The target is human C2 domain-containing protein 3 (C2CD3).

Target sequence: SSGLLDVGLRYRRSPRTAEGVLAARTVSISVQIIRACGLQAAAKALAEREPALQFSATVGVNASVTTHLSFLPQGEQRRTHPVACSFCPEFSHHVEFTCNLVTQHCSGEACFLAELLEFAEVIFAVYHENTKSASDIISIESCKEYLLGVVKVPTKELLIKRSGITGWY

Starting minibinder sequence: SEKVVIYVRGDDPRKLWEIAKKVLEEARKLGLEVWVEYDPKTGTLIILVTGDSPEELEKAVELAKEIAEKYGAKVEVRRE

Predicted structure:
Amino acid sequence: SSGLLDVGLRYRRSPRTAEGVLAARTVSISVQIIRACGLQAAAKALAEREPALQFSATVGVNASVTTHLSFLPQGEQRRTHPVACSFCPEFSHHVEFTCNLVTQHCSGEACFLAELLEFAEVIFAVYHENTKSASDIISIESCKEYLLGVVKVPTKELLIKRSGITGWY
Amino acid sequence: SEKVVIYVRGDDPRKLWEIAKKVLEEARKLGLEVWVEYDPKTGTLIILVTGDSPEELEKAVELAKEIAEKYGAKVEVRRE
């Protein structure tokens, strides 16, 4: 892919405490969405068939990023605030997914989180968003947002690396 | 924060592009956030400017009007 997204993933168990039975049953998966770059090329490619992107592809996109953990429902996805008119936005956004170590939503069977993480992904979707005022005032049938790219980061390395996964994707 | 929407209409998309670039540059020097959209159906450039300083927002509006007039474009401003 031509676009780059600077992200970090961490796997954190609840610390052991006097109240630790409940805390020991959950895990936090922390996701950092730090910044993106290379968005002009994606915007220009899309603008070839989306005339509304013509100016954004030359001056900057209003970027936001959704984050979805693949084994969670789509409704659990999270979204950064948009960063106005830039091809290299800084998001500095943090998302935390709290997961049970043992779950029962896998076909009625009990399932360890580690089994899910072995094949799961964190899915980042990068969008260009219309301005709120423009969409409220102008009677056009254009989309309120345009997908610029998708980044998928496998979670299985979290089972091995305590320091987590970080870098550009 | 406060926001202003600037609508710019003209016959020449290249002139609208130049207006957008110049307004973006000047508004950012004033410490304002700038959002740019284009409506191809009406040939309208939409510039949304936001910030915490009403004084700087009004300077951006006046600069946008001056820039657009140099290119022969029509300007409409809405304040929110």

All structures here are predicted, and the binding outcomes are computed from them rather than measured.

## Mutant 1: W35I and E37T

Incorporating W35I and E37T is predicted to leave affinity as poor as that of the starting design. Both mutations sit in binder strand 2, where they replace a large aromatic and an acidic side chain with smaller, β-branched ones. Neither the start nor the mutant can be placed reliably on the target, so there are no contacts to compare. The starting design remains the parent sequence, the one on which the next mutant is built.

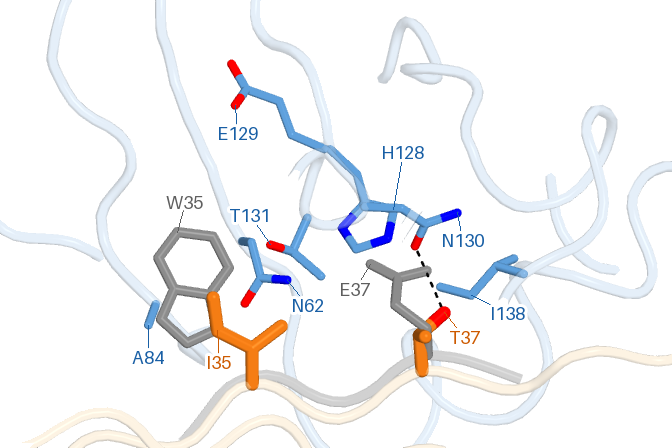
W35I and E37T near target N62, E129, N130 and T131, with old side chains in gray, new ones in orange and target residues in blue. These views use one predicted model apiece and draw its polar contacts as dashes; only those that persist from model to model count as bonds in the text.

## Mutant 2: V5F, R14E and W35I

The V5F/R14E/W35I variant's affinity for the target is estimated to be just as low as that of the parent sequence. The mutations add an aromatic ring to strand 1, reverse a charge on helix 1 and remove bulk from strand 2. The binder still finds no convincing position on the target, and the mutant is set aside.

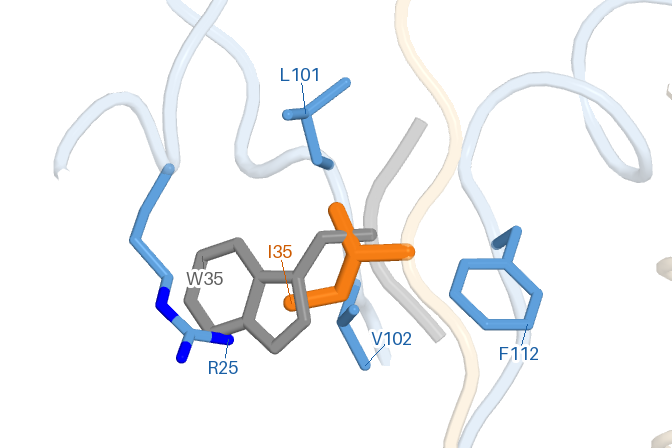
W35I with target R25, L101, V102 and F112, the old binder overlaid on the new pose.

## Mutant 3: W35I

Computed for W35I alone: unaltered, poor binding to the target. Isoleucine generally suits a β-strand, but this exchange by itself does not produce a well-defined complex. The parent sequence stays as it is.

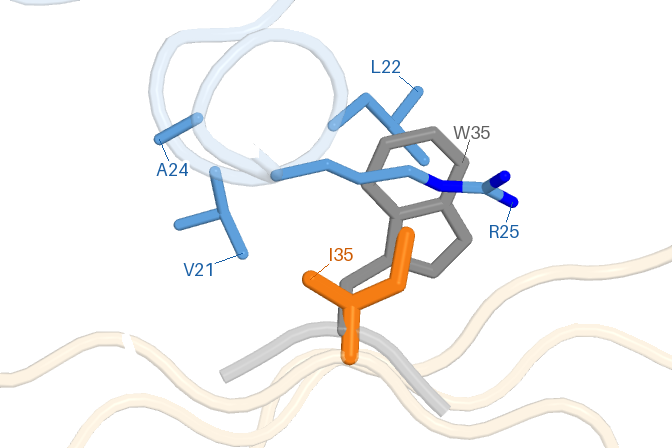
W35I with target V21, L22, A24 and R25, the old binder overlaid on the new pose.

## Mutant 4: L24M and E33W

Incorporating L24M and E33W is predicted to boost affinity greatly. Where the parent sequence has no settled placement, the mutant has a defined interface. Binder M24, on helix 1, lies against target A84 and C85, and binder W33, on strand 2, rests on target I140.

Flexible methionine can mold itself to a small nonpolar patch, and tryptophan offers isoleucine a broad hydrophobic face that glutamate lacks. Either could explain the gain, but the mutations arrive together and their effects cannot be separated. Both enter the parent sequence.

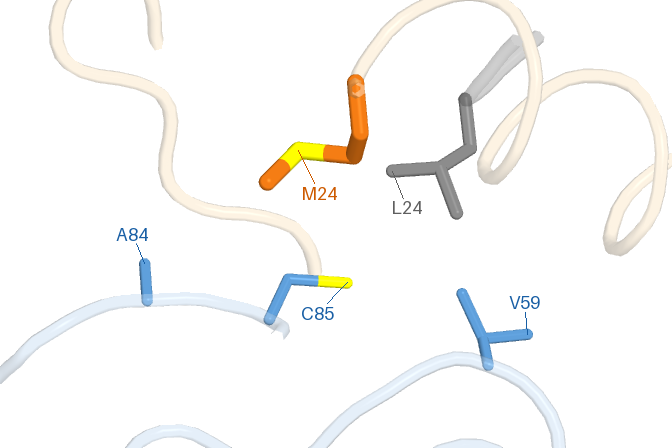
L24M with target V59, A84 and C85.

## Mutant 5: R14E and W33Y

The R14E/W33Y variant's affinity is estimated to be lower than that of the parent sequence. Binder position 14 makes no consistent contact as either arginine or glutamate. At position 33, tryptophan's contact with target I140 gives way to tyrosine's contact with target A84.

Elsewhere, binder M24 reaches target V59, and binder R28 and V36 meet target C85, yet these additions do not compensate. The smaller ring may cover the target less well, although an effect of the charge reversal cannot be excluded. The mutant is not kept.

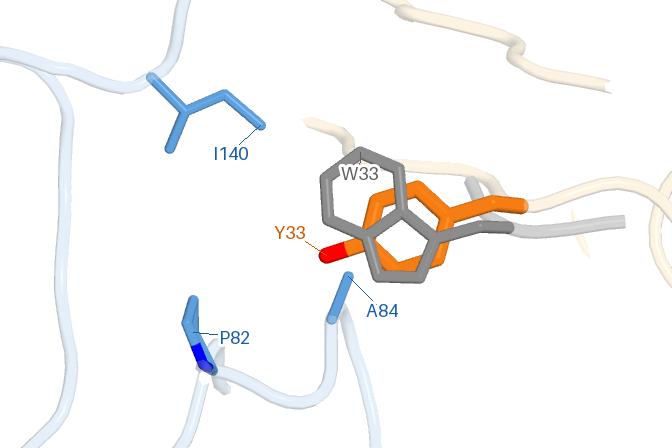
W33Y with target P82, A84 and I140.

## Mutant 6: Y38L

Computed for Y38L: much weaker binding to the target. In the parent sequence, Y38 on binder strand 2 sits against F55 in a target helix. With leucine there, the whole binder loses its reliable placement.

Leucine is hydrophobic too, so nonpolar character alone seems insufficient. The site probably needs the reach or flat face of the aromatic ring. Y38 is retained.

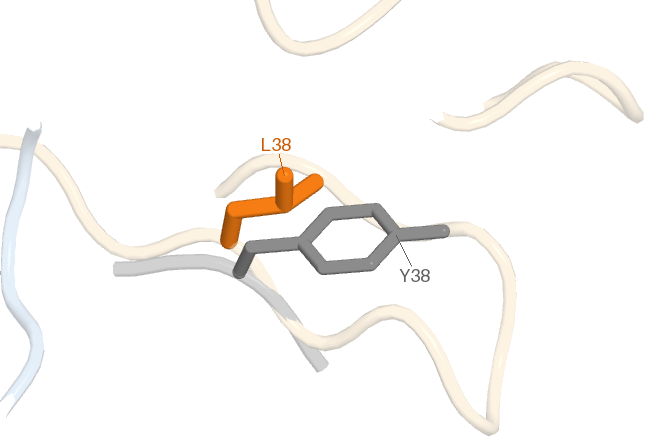
Y38L, with the old binder overlaid on the new pose and no target residue near enough to be drawn.

## Mutant 7: W33Y and W35I

Incorporating W33Y and W35I is expected to reduce affinity sharply. In the parent sequence, binder W33 touches target I140, while binder W35 spreads across target N62, P82, E129, I137 and I140. The mutant has no dependable binding position.

Shrinking both tryptophans at once may remove too much of the surface that holds strand 2 in place, though the loss cannot be assigned to either one. The parent sequence is unchanged.

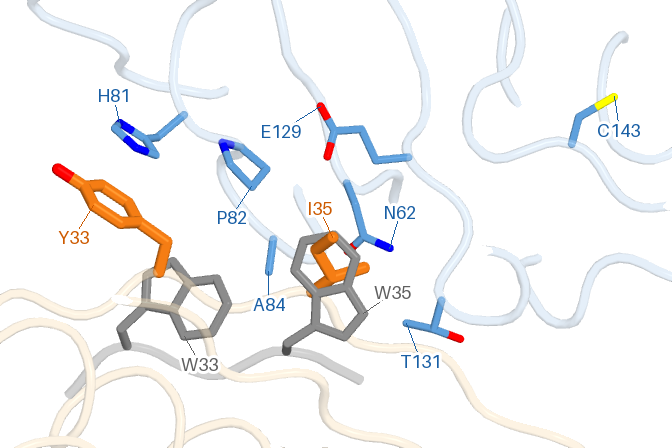
W33Y and W35I with target N62, H81, P82, A84 and E129.

## Mutant 8: M24I and W35I

The M24I/W35I variant's affinity is estimated to be close to that of the parent sequence. Binder I24 covers target A84 and C85, as methionine does. Binder I35 keeps tryptophan's contacts with target N62, P82 and E129, gives up I137 and I140, and adds N130.

The binder shifts, bringing its K3 and V5 against target I140, with K3 also hydrogen bonding to that residue's backbone. Binder W17 leaves target Q54 and T58, and binder A20 leaves target F55. Gains and losses appear to balance, suggesting that position 35 does not require tryptophan in this setting. The mutant is not carried forward.

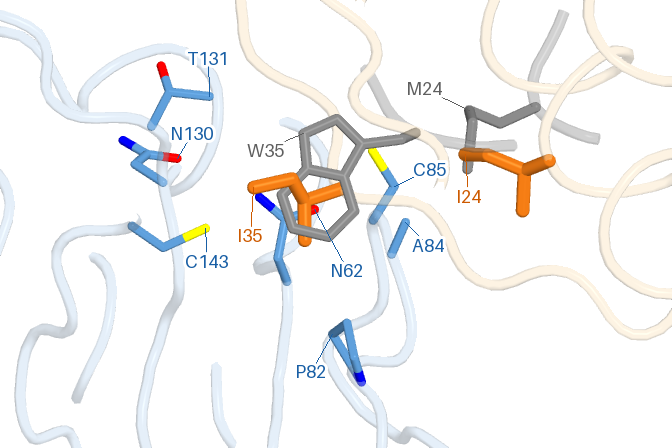
M24I and W35I with target N62, P82, A84, C85 and N130.

## Mutant 9: V4I, R14E and W35I

Computed for V4I, R14E and W35I together: tighter binding to the target. Binder positions 4 and 14 have no lasting target contact before or after. I35 again trades target I137 and I140 for N130 while keeping N62, P82 and E129. As the binder moves, its W33 settles on target H81 and P82, and its W17 exchanges target Q54 and T58 for C85. Binder A20 loses target F55.

Histidine and proline rings are good partners for tryptophan, so the new seating may account for the gain. W35I brings no net benefit alongside M24I in mutant 8, however, and V4I or R14E may contribute in ways the contacts do not show. All three mutations join the parent sequence.

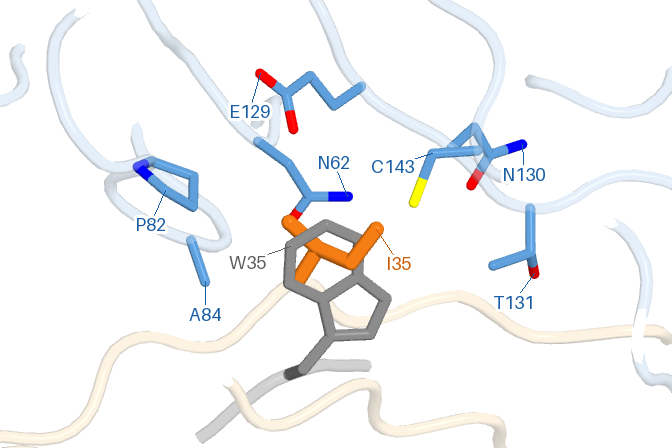
W35I with target N62, P82, E129 and N130.

## Mutant 10: I4V, V5F and I46L

Incorporating I4V, V5F and I46L is predicted to leave affinity about the same. Binder position 4 still has no regular partner on the target. V5 only grazes target S139, and F5 only grazes target T131. On strand 3, L46 turns isoleucine's glancing contact with target T131 into packing against T131 and I138.

The pose adjusts so that binder V34 meets target A84 and binder D39 hydrogen bonds to the side chain and backbone of target S139, while binder I35 loses target N130. The new contacts bring no clear advantage, and the parent sequence stands.

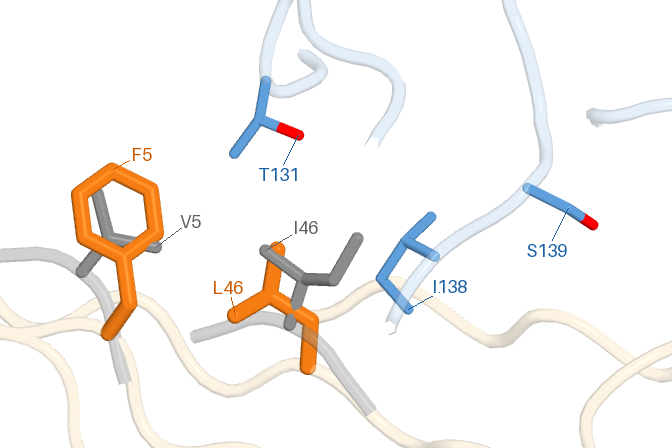
V5F and I46L with target T131, I138 and S139.

## Mutant 11: W33Y

The W33Y variant's affinity is estimated to be lower than that of the parent sequence. Binder W33 spans target H81 and P82, whereas tyrosine reaches only H81. Binder I35 also loses target N130. In return, binder V5 meets target I138, binder L48 meets target T131, and binder R78 hydrogen bonds to the backbone of target D136.

This single mutation isolates the cost of tyrosine in this background. The larger indole ring is probably better at covering histidine and proline together. W33 stays.

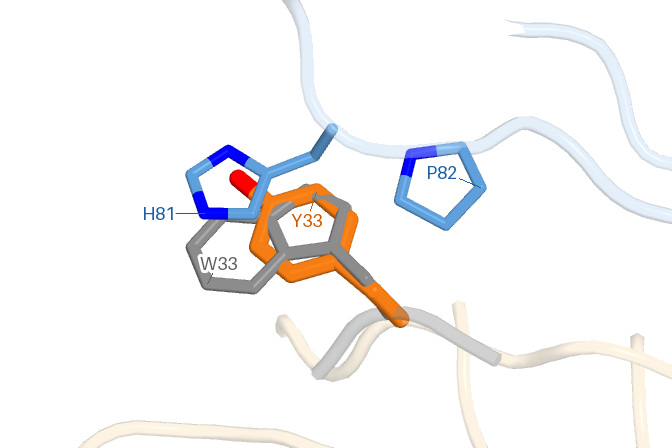
W33Y with target H81 and P82.

## Mutant 12: E37T

Computed for E37T: much weaker binding to the target. E37, on binder strand 2, lies along target N130 and T131 and hydrogen bonds to the backbone and side chain of T131. The shorter threonine preserves the hydrogen bonding but loses the packing.

The binder also moves, separating its I35 from target N130 and its V36 from target F55. Binder V5 now touches target I137, while binder Y7 contacts target A134 and binder D39 hydrogen bonds to that alanine's backbone. In this background, hydrogen bonds seem unable to make up for a more loosely seated strand 2. The parent sequence keeps E37.

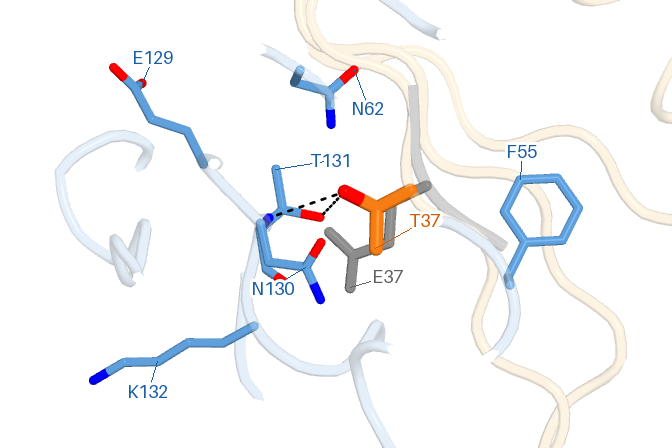
E37T with target F55, N62, E129, N130 and T131.

## Mutant 13: M24I and E37T

Incorporating M24I and E37T is predicted to boost affinity by a large margin. Binder I24 retains methionine's contacts with target A84 and C85. Like glutamate, T37 lies against target N130 and hydrogen bonds to the T131 backbone, though it gives up the other T131 contacts. Binder V34, L45 and I46 gain contacts with target A84, F55 and S133, respectively.

Only M24I separates this mutant from mutant 12, so isoleucine at 24 makes the difference when threonine is at 37. Yet M24I with W35I is roughly neutral in mutant 8, which has E37. One interpretation is that the two shorter side chains together let helix 1 and the sheet settle snugly on the target. Both mutations enter the parent sequence.

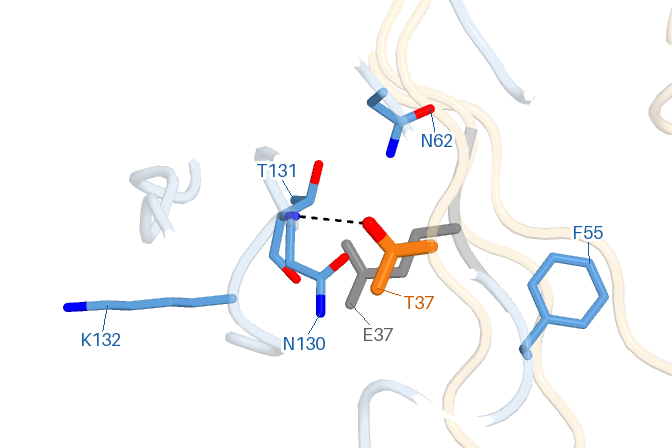
E37T with target F55, N62, N130, T131 and K132.

## Mutant 14: D11M, W33Y and V49I

The D11M/W33Y/V49I variant's affinity is estimated to be similar to that of the parent sequence. Binder positions 11, in a loop, and 49, on strand 3, make no persistent target contact in either form. Here Y33 keeps tryptophan's contacts with both target H81 and P82.

Binder Y7 gains packing and a hydrogen bond with target E141, and binder R78 hydrogen bonds to the backbone of target S139. Binder V5 and I46 lose target I140 and S133, respectively. Keeping P82 may be why tyrosine is tolerated, although the other mutations could also offset a cost. The parent sequence is retained.

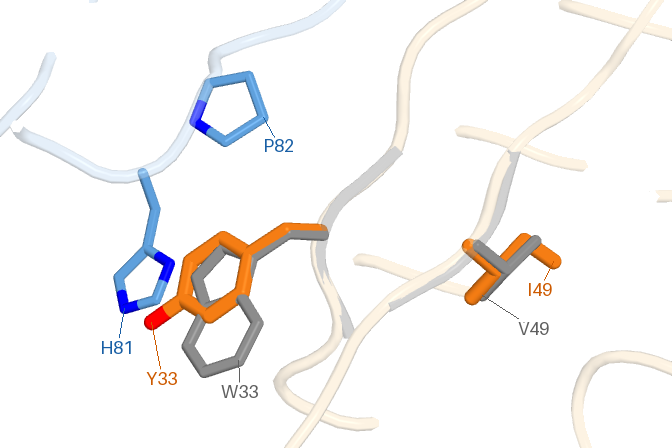
W33Y and V49I, with target H81 and P82 drawn.

## Mutant 15: V5F and W33Y

Computed for V5F and W33Y: far weaker binding to the target. Binder V5 rests on target I140, whereas F5 meets the polar S142. Y33 holds target H81 but loses P82. The pose changes, pulling binder W17 off target F55 and C85 and binder V34 off target A84.

Binder T37 gains a hydrogen bond to target N130, and binder Y38 and D39 reach target Q54 and S133, respectively. Trading hydrophobic partners for polar ones plausibly explains the drop, though each mutation's share is unknown. Neither is kept.

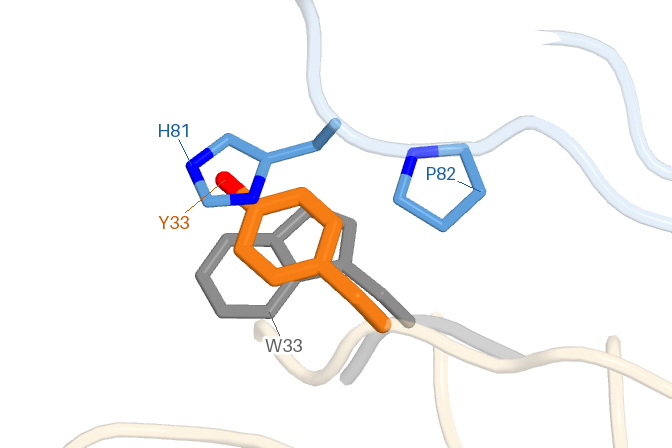
W33Y beside target H81 and P82.

## The best design

Mutant 13 is the best design overall, with a confidently modelled interface and far stronger predicted binding than the start. It carries V4I, R14E, L24I, E33W, W35I and E37T.

Final sequence: SEKIVIYVRGDDPEKLWEIAKKVIEEARKLGLWVIVTYDPKTGTLIILVTGDSPEELEKAVELAKEIAEKYGAKVEVRRE

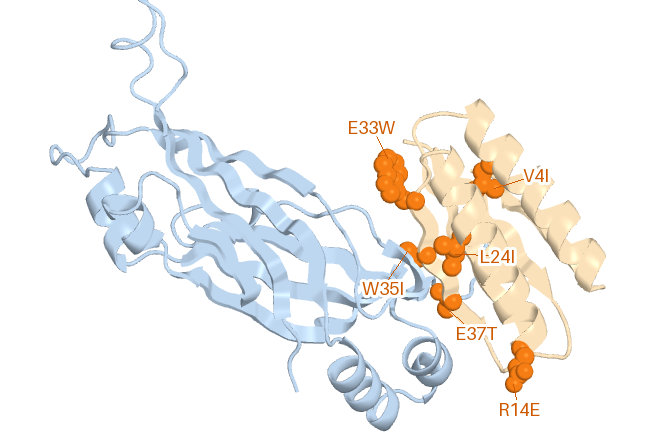
The final complex, with the target in pale blue, the binder in pale orange and side chains that differ from the start as orange spheres.

## What C2CD3 wants from a binder

The predictions favor an interface centered on binder strand 2, with an aromatic residue toward each end. Tryptophan at 33 covers target H81 and P82, and tyrosine at 38 meets target F55. Between them, compact β-branched residues fit well. V34 contacts target A84, and I35 contacts target N62, P82 and E129. V36 touches target C85 and hydrogen bonds through its backbone to target N62. Position 37 suits a polar side chain that both packs against target N130 and bonds to the T131 backbone, with threonine favored only alongside I24.

Hydrophobic side chains support this strand. On helix 1, I24 covers target A84 and C85, and W17 covers target F55, V59 and C85. On the neighboring strands, L45 meets target F55, I46 meets target T131 and S133, and V5 joins the binder's terminal E80 against target I140.

The predictions argue against leucine at 38 and against pairing T37 with M24. Tyrosine at 33 is at best tolerated, and no mutant with phenylalanine at 5 improves on its parent. They favor preserving the packing around target F55, P82, A84 and C85 over adding hydrogen bonds at the edge of the site.